# Designing an antibody against IscX

The target is the Fe-S assembly protein IscX from Chloroflexota: MVYTYRERLSGKLTLLSEHEPELYWDSTYAIVVSLMEHHPSRRPTDVGLAELAALIEALPGFQDDPAQATEQFLLDILTVWYEEAT

The starting antibody Fv, numbered sequentially along each chain: VH: EVQLVESGGGLVQPGGSLRLSCAASGYIYDDSFIHWVRQAPGKGLEWVGYNIFGKDYSNYNEKFKGRFTISSDKSKNTAYLQMNSLRAEDTAVYYCSRSEGDYGLAYWGQGTLVTVSS VL: DIQMTQSPSSLSASVGDRVTITCRASQAISIYLAWYQQKPGKAPKLLIYSASNLHTGVPSRFSGSGSGTDFTLTISSLQPEDFATYYCQESKRMYATFGQGTKVEIK

Backbone model:
Amino acid sequence: MVYTYRERLSGKLTLLSEHEPELYWDSTYAIVVSLMEHHPSRRPTDVGLAELAALIEALPGFQDDPAQATEQFLLDILTVWYEEAT
Amino acid sequence: EVQLVESGGGLVQPGGSLRLSCAASGYIYDDSFIHWVRQAPGKGLEWVGYNIFGKDYSNYNEKFKGRFTISSDKSKNTAYLQMNSLRAEDTAVYYCSRSEGDYGLAYWGQGTLVTVSS
Amino acid sequence: DIQMTQSPSSLSASVGDRVTITCRASQAISIYLAWYQQKPGKAPKLLIYSASNLHTGVPSRFSGSGSGTDFTLTISSLQPEDFATYYCQESKRMYATFGQGTKVEIK
Repeated sequence: MVYTYRERLSGKLTLLSEHEPELYWDSTYAIVVSLMEHHPSRRPTDVGLAELAALIEALPGFQDDPAQATEQFLLDILTVWYEEAT
Repeated sequence: EVQLVESGGGLVQPGGSLRLSCAASGYIYDDSFIHWVRQAPGKGLEWVGYNIFGKDYSNYNEKFKGRFTISSDKSKNTAYLQMNSLRAEDTAVYYCSRSEGDYGLAYWGQGTLVTVSS
Repeated sequence: DIQMTQSPSSLSASVGDRVTITCRASQAISIYLAWYQQKPGKAPKLLIYSASNLHTGVPSRFSGSGSGTDFTLTISSLQPEDFATYYCQESKRMYATFGQGTKVEIK
């Protein structure tokens, strides 16, 4: 969500999606926030690791090398996603 | 069971264009991966690419990048394969297929034939 | 890009035979490999996903094994309906690169 004076409290503060955060494989929390924003019907329990990597690569602002995805990055992302979705 | 139906195949001259459609019975789940796979007569399966259904993101076999575009229209519950600058070697049956999770390509249409001939 | 090579390209077998088909990836793909069966004039049918898991409704005579670069599809006792062409397919990063196919024919 966009913060400070424009997002959660008044819509007028919503610029994260407009400014497209730069995402790298180790941007765990930012990736989770973006996944929840762009894929609200998906649950971390229903996503495979190869599928997750492809969803992350498709996120606005993803700038990292797809070949540098590791299972550990993906598992860390799933863990945080599960915690944020529950 | 999910049923996929391809359409739009036919005879086209070299250099021409053709758009294939993949309609699903029932609702395609948001963010499903819709793939296109082709098979030339007597040959094996060749992956063309995928679109994340309802998203403006597609990925392609490099062989087709620039000539083929894969997209979807969520309001019509349909995925598309736009083929341009067609060549004789693009003659094939074109299948659409849906995957979800790491299950591979579990749902397939019956295919639509594209024939590129003078 | 990942290349998938199947062996053999074709084989002849009798009902009841044990059939083994191998698939090699040019790079490690962990367990992201699927096997498909295709009969003439029909769309491919998923048999095995994630190297070793049977897809719903697939008979238990089919099994898959392997990880990394070397994978095997085994049919423990070939049945008349198993004469078909079999394909492996890597699915790392949702790519769907196929092997060239293995045709299993009646001897």

All structures and binding effects here are computed, and would need experiments to confirm them.

## The heavy-chain loops

Problem: In step 1, I'm tempted to drop heavy-chain K55H/D102H with light-chain S30R. Would I miss a better binder?

Solution: No, predicted binding declines sharply. In the starting design, heavy-chain Lys55 hydrogen-bonds to the target's His38 backbone, and Asp102 to the backbone of target Leu49, Ala50 and Glu51. Light-chain Ser30 only grazes target Glu71. The variant cannot be placed reliably, and no single change can be blamed.

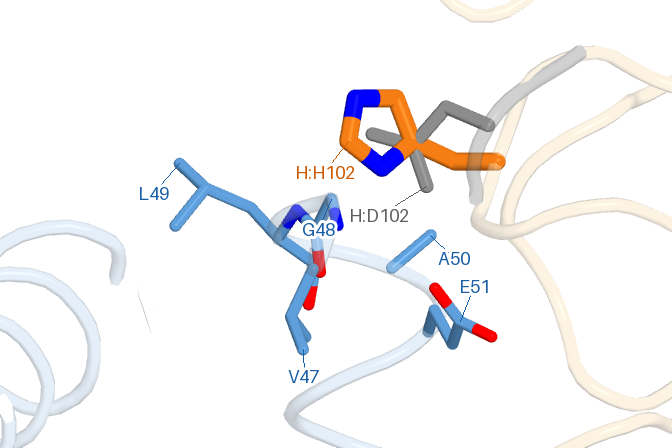
Heavy-chain D102H overlaid on the parent's pose near target Gly48 to Glu51, with the old side chain gray, the new one orange and the target blue. Dashes in these pictures mark polar contacts in a single prediction; only those that persist from model to model count as bonds in the text.

Problem: Would step 2, heavy-chain D31K/G101N, count as affinity maturation?

Solution: No, predicted affinity erodes badly, and the pose becomes uncertain. Heavy-chain Asp31 hydrogen-bonds to target His39 and lies against Arg42, which could repel a lysine. Heavy-chain Gly101 skims target Gly48 and Glu51, where a side chain may not fit.

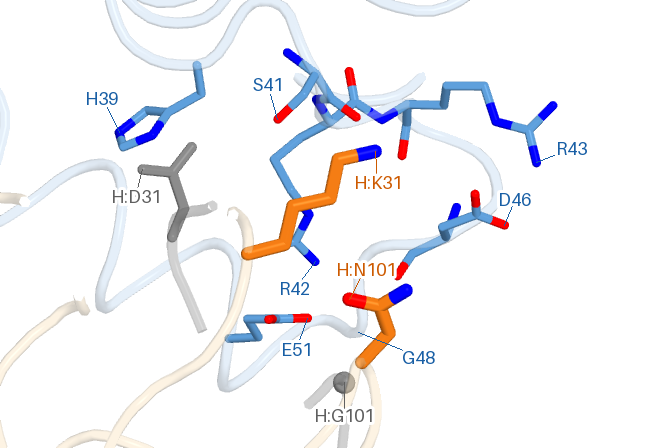
Heavy-chain D31K/G101N overlaid on the parent's pose near target His39, Arg42, Gly48 and Glu51.

Problem: Does step 3, heavy-chain Y50K, favour binding or disfavour it?

Solution: The prediction disfavours it, and gives no dependable pose. Heavy-chain Tyr50 only brushes target Ala54, so contacts don't explain the loss. Perhaps the ring supports the neighbouring loops.

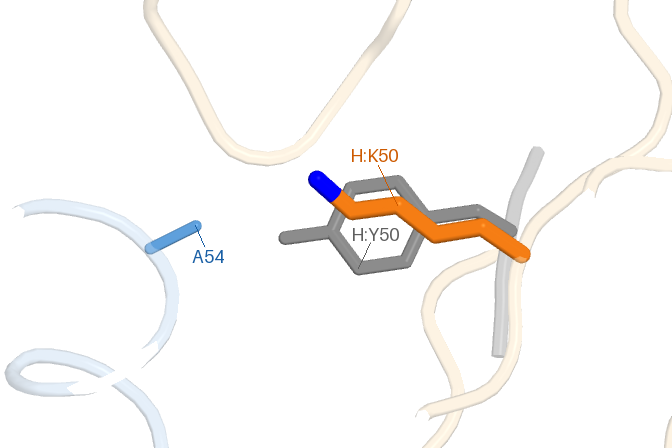
Heavy-chain Y50K beside target Ala54.

Problem: Is the antibody a worse binder than the parent after step 4, heavy-chain D102N?

Solution: No, it is predicted to bind better, and becomes the parent. Asn102 still rests on target Gly48 and bonds to the Leu49 backbone, but gives up the bonds to Ala50 and Glu51. Light-chain Tyr32 also leaves target Ala50. Fewer contacts don't explain a gain, though shedding a negative charge near the target's Asp46 and Glu51 might.

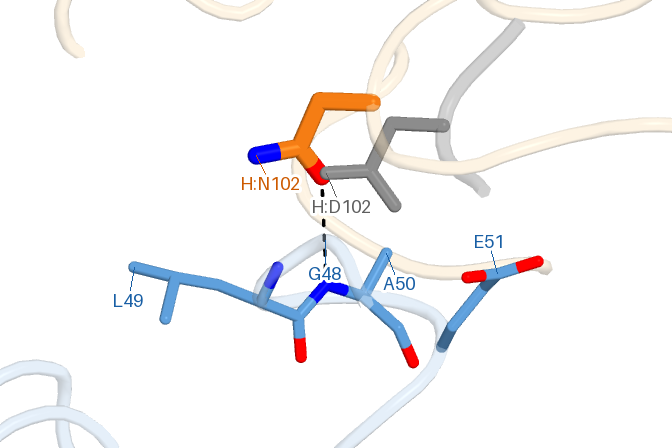
Heavy-chain D102N beside target Gly48, Leu49, Ala50 and Glu51.

## Along the helix from Leu49 to Ala58

Problem: Does the antibody bind better with step 5, heavy-chain Y57H and light-chain M94R?

Solution: No, modelled binding is far worse, with no trustworthy pose. Heavy-chain Tyr57 lies against target Glu57 and Ala58, while light-chain Met94 covers target Ala50, Glu51 and Ala54. A smaller ring may cover less of the helix, and a bulky, charged arginine may sit poorly on the alanines.

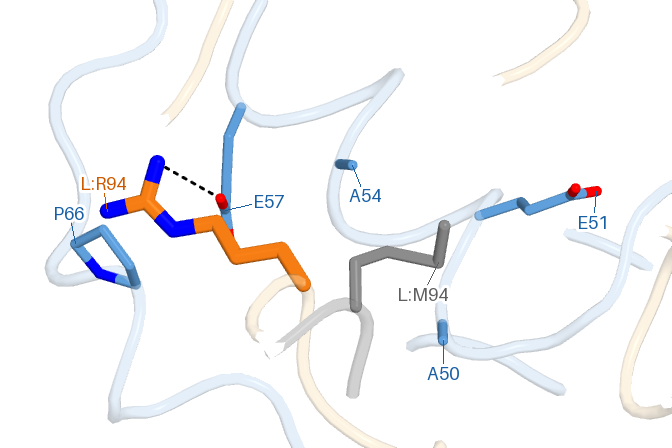
Light-chain M94R near target Ala50, Glu51, Ala54 and Glu57.

Problem: Does step 6, light-chain K92L/R93S/Y95R, improve binding, or is it a liability?

Solution: It improves predicted binding, and all three changes carry forward. Light-chain Arg93 gives up a salt bridge to target Glu57 and a hydrogen bond to the Pro66 backbone. Ser93 merely grazes target Ala50, as position 92 does before and after, and Arg95 loses the tyrosine's faint touch on Glu57. These contacts don't account for the gain, but the salt bridge appears dispensable.

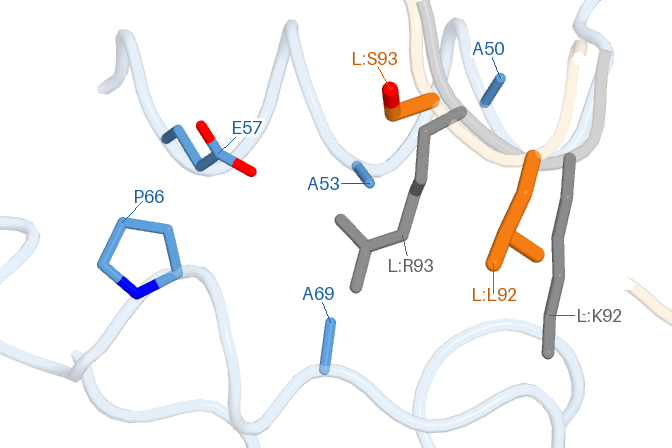
Light-chain K92L/R93S near target Ala50, Glu57 and Pro66.

Problem: Would dropping step 7, heavy-chain F33V with light-chain M94S, mean missing a better binder?

Solution: Yes, it is expected to bind better, so it becomes the parent. Heavy-chain Val33 keeps the phenylalanine's contacts with target Glu51 and Ala54 but loses Leu55. Light-chain Ser94 trades target Ala50 and Glu51 for Ala53, stays on Ala54 and hydrogen-bonds to Glu57.

Heavy-chain Tyr50 now meets target Ala54 and bonds to Glu57, and heavy-chain Ile52 reaches target Ala58. Together, the smaller side chains may let the helix settle closer.

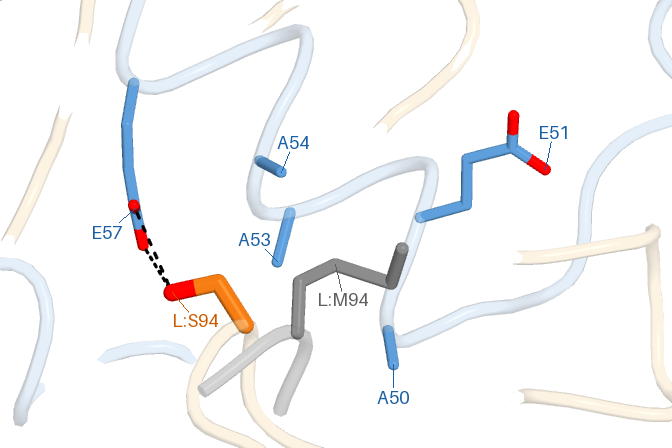
Light-chain M94S near target Ala53, Ala54 and Glu57.

Problem: Is step 8, heavy-chain Y50H with light-chain S93G/S94A, affinity-maturing?

Solution: No, computed affinity falls steeply. Light-chain Ala94 still touches target Ala53 and Ala54, but heavy-chain His50 hardly reaches Ala54, and neither bonds to Glu57. Light-chain Gly93 remains peripheral. The pose shifts, and heavy-chain Ile52 leaves target Ala58. Losing both hydroxyl bonds to Glu57 is a plausible cause.

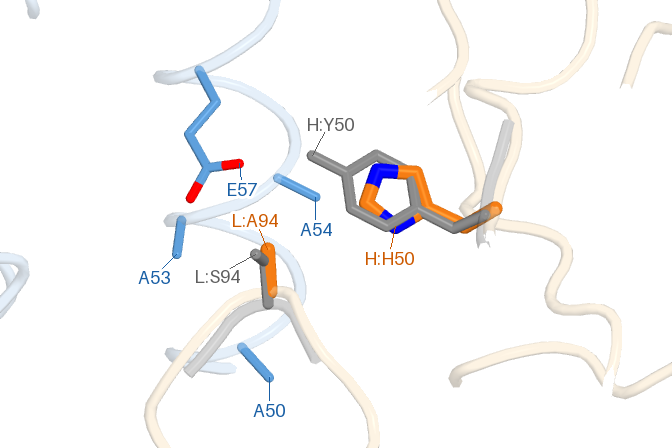
Light-chain S94A and heavy-chain Y50H near target Ala53, Ala54 and Glu57.

Problem: Is binding favoured or disfavoured by step 9, heavy-chain S32Y with light-chain S91T?

Solution: The prediction favours it, and the pair joins the parent. Like the serine before it, heavy-chain Tyr32 only skims target Arg42 and Glu51. Light-chain Thr91 adds a faint touch on target Leu49 to one on Ala50. The benefit may be indirect, since the backbone of heavy-chain Val33 gains a hydrogen bond to target Glu51.

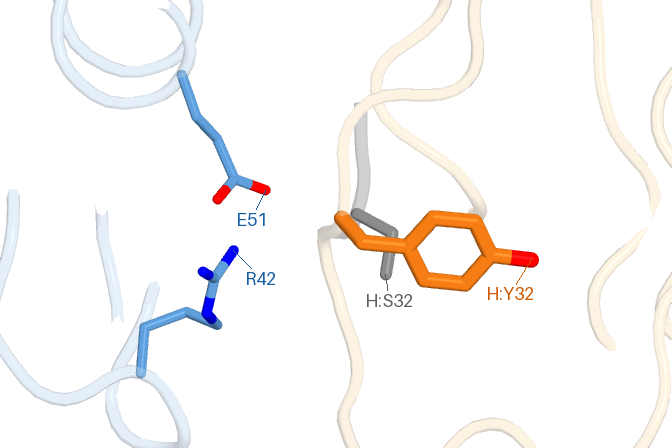
Heavy-chain S32Y near target Arg42 and Glu51.

## Around His39, Arg42 and Glu71

Problem: Does step 10, heavy-chain D31E/G101R, leave a worse binder than the parent?

Solution: Yes, it is predicted to bind worse. Heavy-chain Glu31 still leans on target His39 and bonds through its backbone to Arg42, but loses the hydrogen bond to His39. Arg101 presses on target Asp46, which the glycine only brushed. Glutamate may keep the charge while overshooting the geometry, though the arginine could also be responsible.

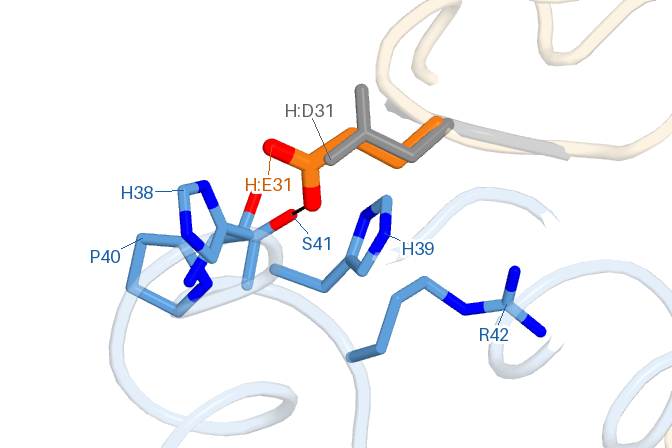
Heavy-chain D31E beside target His39 and Arg42.

Problem: Is binding better with step 11, heavy-chain Y29V/Y57L?

Solution: No, it is computed to be much worse, and the placement is unreliable. Heavy-chain Tyr29 rests on target Arg42. Heavy-chain Tyr57 covers target Glu57 and Ala58 and hydrogen-bonds to the Glu57 backbone. Neither replacement offers a flat ring or a hydroxyl.

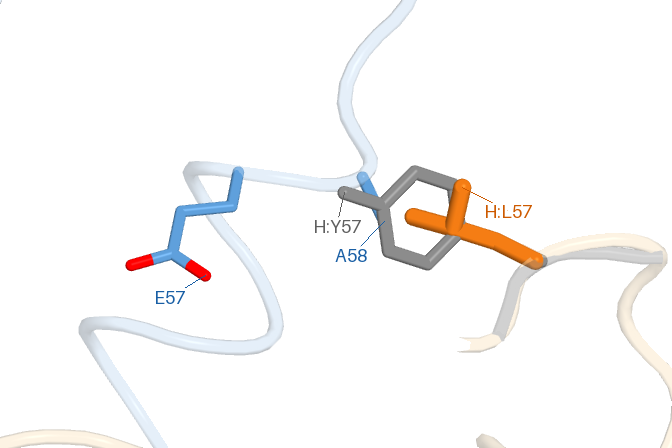
Heavy-chain Y57L overlaid on the parent's pose near target Glu57 and Ala58.

Problem: Is step 12, heavy-chain D31G with light-chain S30P/Y32H, an improvement or a liability?

Solution: It is a serious predicted liability, with no convincing pose. In the parent, light-chain Ser30 and Tyr32 both hydrogen-bond to target Glu71, and Tyr32 also touches Leu49. The changes remove both hydroxyls along with the heavy-chain side chain that holds target His39, probably loosening two edges at once.

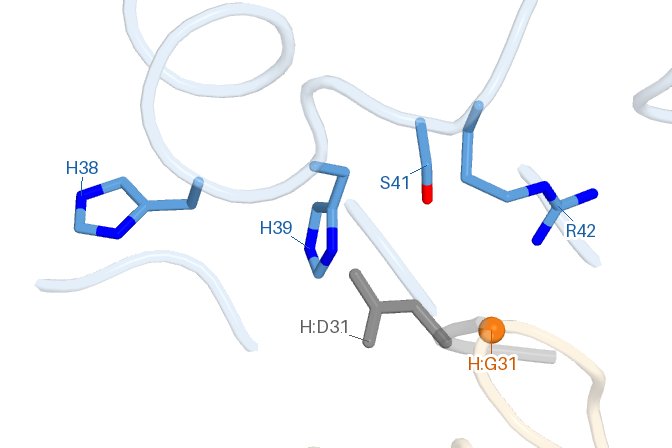
Heavy-chain D31G overlaid on the parent's pose near target His39 and Arg42.

Problem: If I drop step 13, light-chain Y32R, do I miss a better binder?

Solution: Yes, modelled binding improves, making this the new parent. Light-chain Arg32 keeps the contact with target Leu49 and replaces the hydrogen bond to Glu71 with a salt bridge. Arginine suits this spot, with a hydrocarbon stem for the leucine and a positive tip for the glutamate. That apparently outweighs heavy-chain Val33 leaving target Ala54 and light-chain Leu92 leaving Leu49.

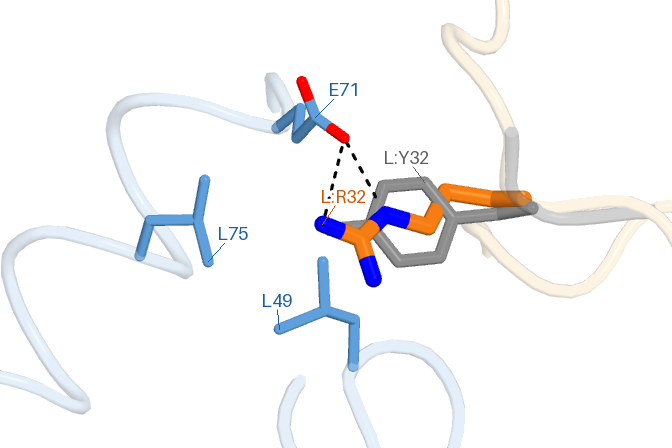
Light-chain Y32R near target Leu49, Glu71 and Leu75.

## The first and second heavy-chain loops

Problem: Does step 14, heavy-chain D31S/N59S, mature affinity?

Solution: No, predicted affinity drops a long way. Heavy-chain Ser31 keeps the hydrogen bonds to target His39 and Arg42 but no longer sits snugly against His39. Ser59 loses the asparagine's slight contact with target Glu57.

The pose moves, bringing heavy-chain Tyr57 onto target Arg8 and breaking the backbone bonds from heavy-chain Val33 and Gly101 to target Glu51 and Gly48. Keeping local hydrogen bonds seems insufficient when the whole interface slips.

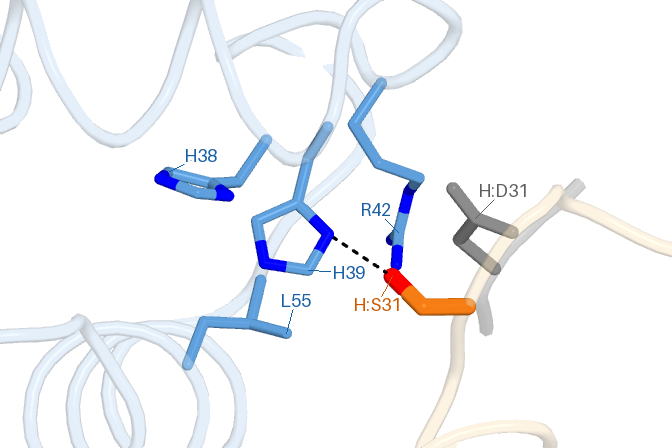
Heavy-chain D31S near target His39 and Arg42.

Problem: Does step 15, heavy-chain D30G/Y50F/Y57H, favour binding or disfavour it?

Solution: It strongly disfavours predicted binding, and the pose is left in doubt. Heavy-chain Asp30 only grazes target Ser41 and Arg42, while Tyr50 rests on target Ala54 and Tyr57 on Glu57 and Ala58. Altering both tyrosines may undermine the grip on the helix, although glycine could also loosen its own loop.

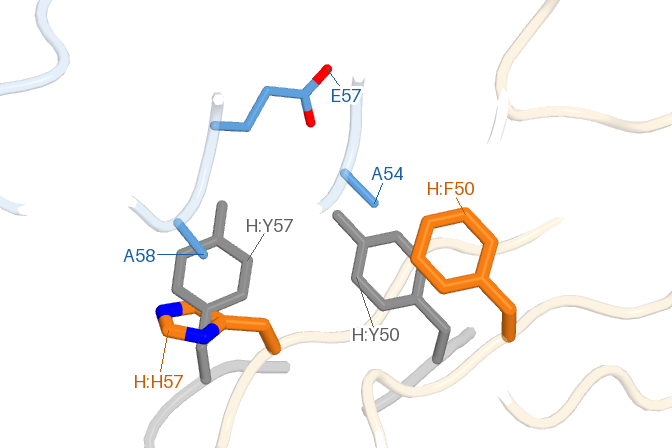
Heavy-chain Y50F/Y57H near target Ala54, Glu57 and Ala58.

Problem: Is the antibody worse than the parent after step 16, heavy-chain Y29W?

Solution: No, predicted binding is about the same, and the parent stays. Trp29 loses the tyrosine's contact with target Arg42, but heavy-chain Tyr32 picks it up, which may compensate.

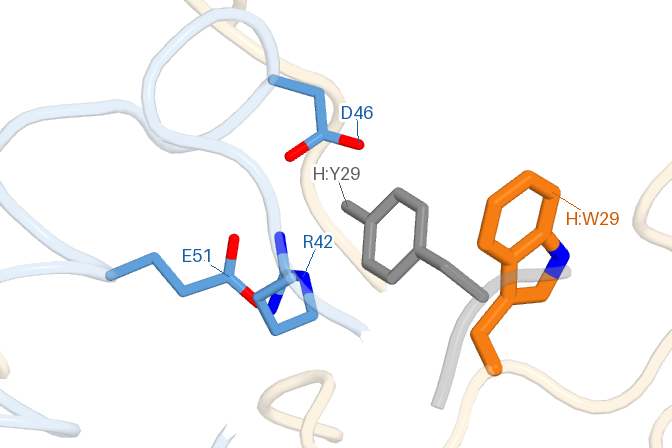
Heavy-chain Y29W near target Arg42, Asp46 and Glu51.

Problem: Does the antibody bind better with step 17, heavy-chain D30S?

Solution: No, it is expected to bind about equally, so the parent is kept. Both side chains just skim target Ser41 and Arg42, suggesting that this charge contributes little.

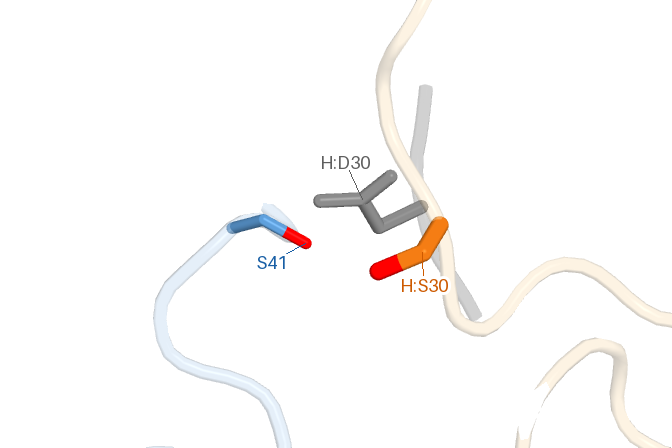
Heavy-chain D30S beside target Ser41.

## What IscX wants from a binder

The best design comes from step 13 and carries heavy-chain S32Y/F33V/D102N and light-chain Y32R/S91T/K92L/R93S/M94S/Y95R. Its modelled interface is confident, and it is predicted to bind far better than the start.

Its sequence: VH: EVQLVESGGGLVQPGGSLRLSCAASGYIYDDYVIHWVRQAPGKGLEWVGYNIFGKDYSNYNEKFKGRFTISSDKSKNTAYLQMNSLRAEDTAVYYCSRSEGNYGLAYWGQGTLVTVSS VL: DIQMTQSPSSLSASVGDRVTITCRASQAISIRLAWYQQKPGKAPKLLIYSASNLHTGVPSRFSGSGSGTDFTLTISSLQPEDFATYYCQETLSSRATFGQGTKVEIK

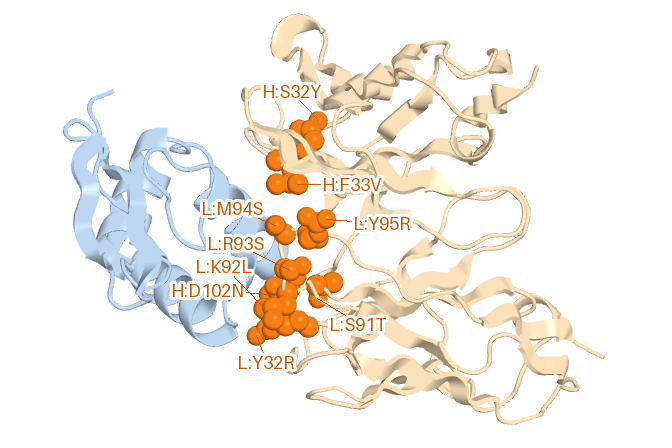
The final complex, with the target pale blue, the binder pale orange and the changed side chains as orange spheres.

Along the target's helix, the predictions favour small side chains flanked by larger ones. Heavy-chain Val33 meets target Glu51, and light-chain Ser94 fits against target Ala53 and Ala54 with its hydroxyl bonded to Glu57. Heavy-chain Tyr50, Ile52 and Tyr57 cover target Ala54, Leu55 and Glu57 to Ala58, respectively.

At one edge, they favour heavy-chain Asp31 against target His39 and Arg42, with an aromatic ring nearby. At the other, they favour light-chain Arg32 spanning target Leu49 and Glu71, with light-chain Ser30 and Leu92 also on Glu71. Between these, heavy-chain Gly101 bonds backbone to backbone with target Gly48, and neutral asparagine is preferred to aspartate at heavy-chain 102.

The predictions argue against replacing heavy-chain Asp31, Tyr50, Tyr57 or Gly101, or giving light-chain 94 an arginine or alanine. Every such variant fares worse, although only heavy-chain Y50K is tested alone.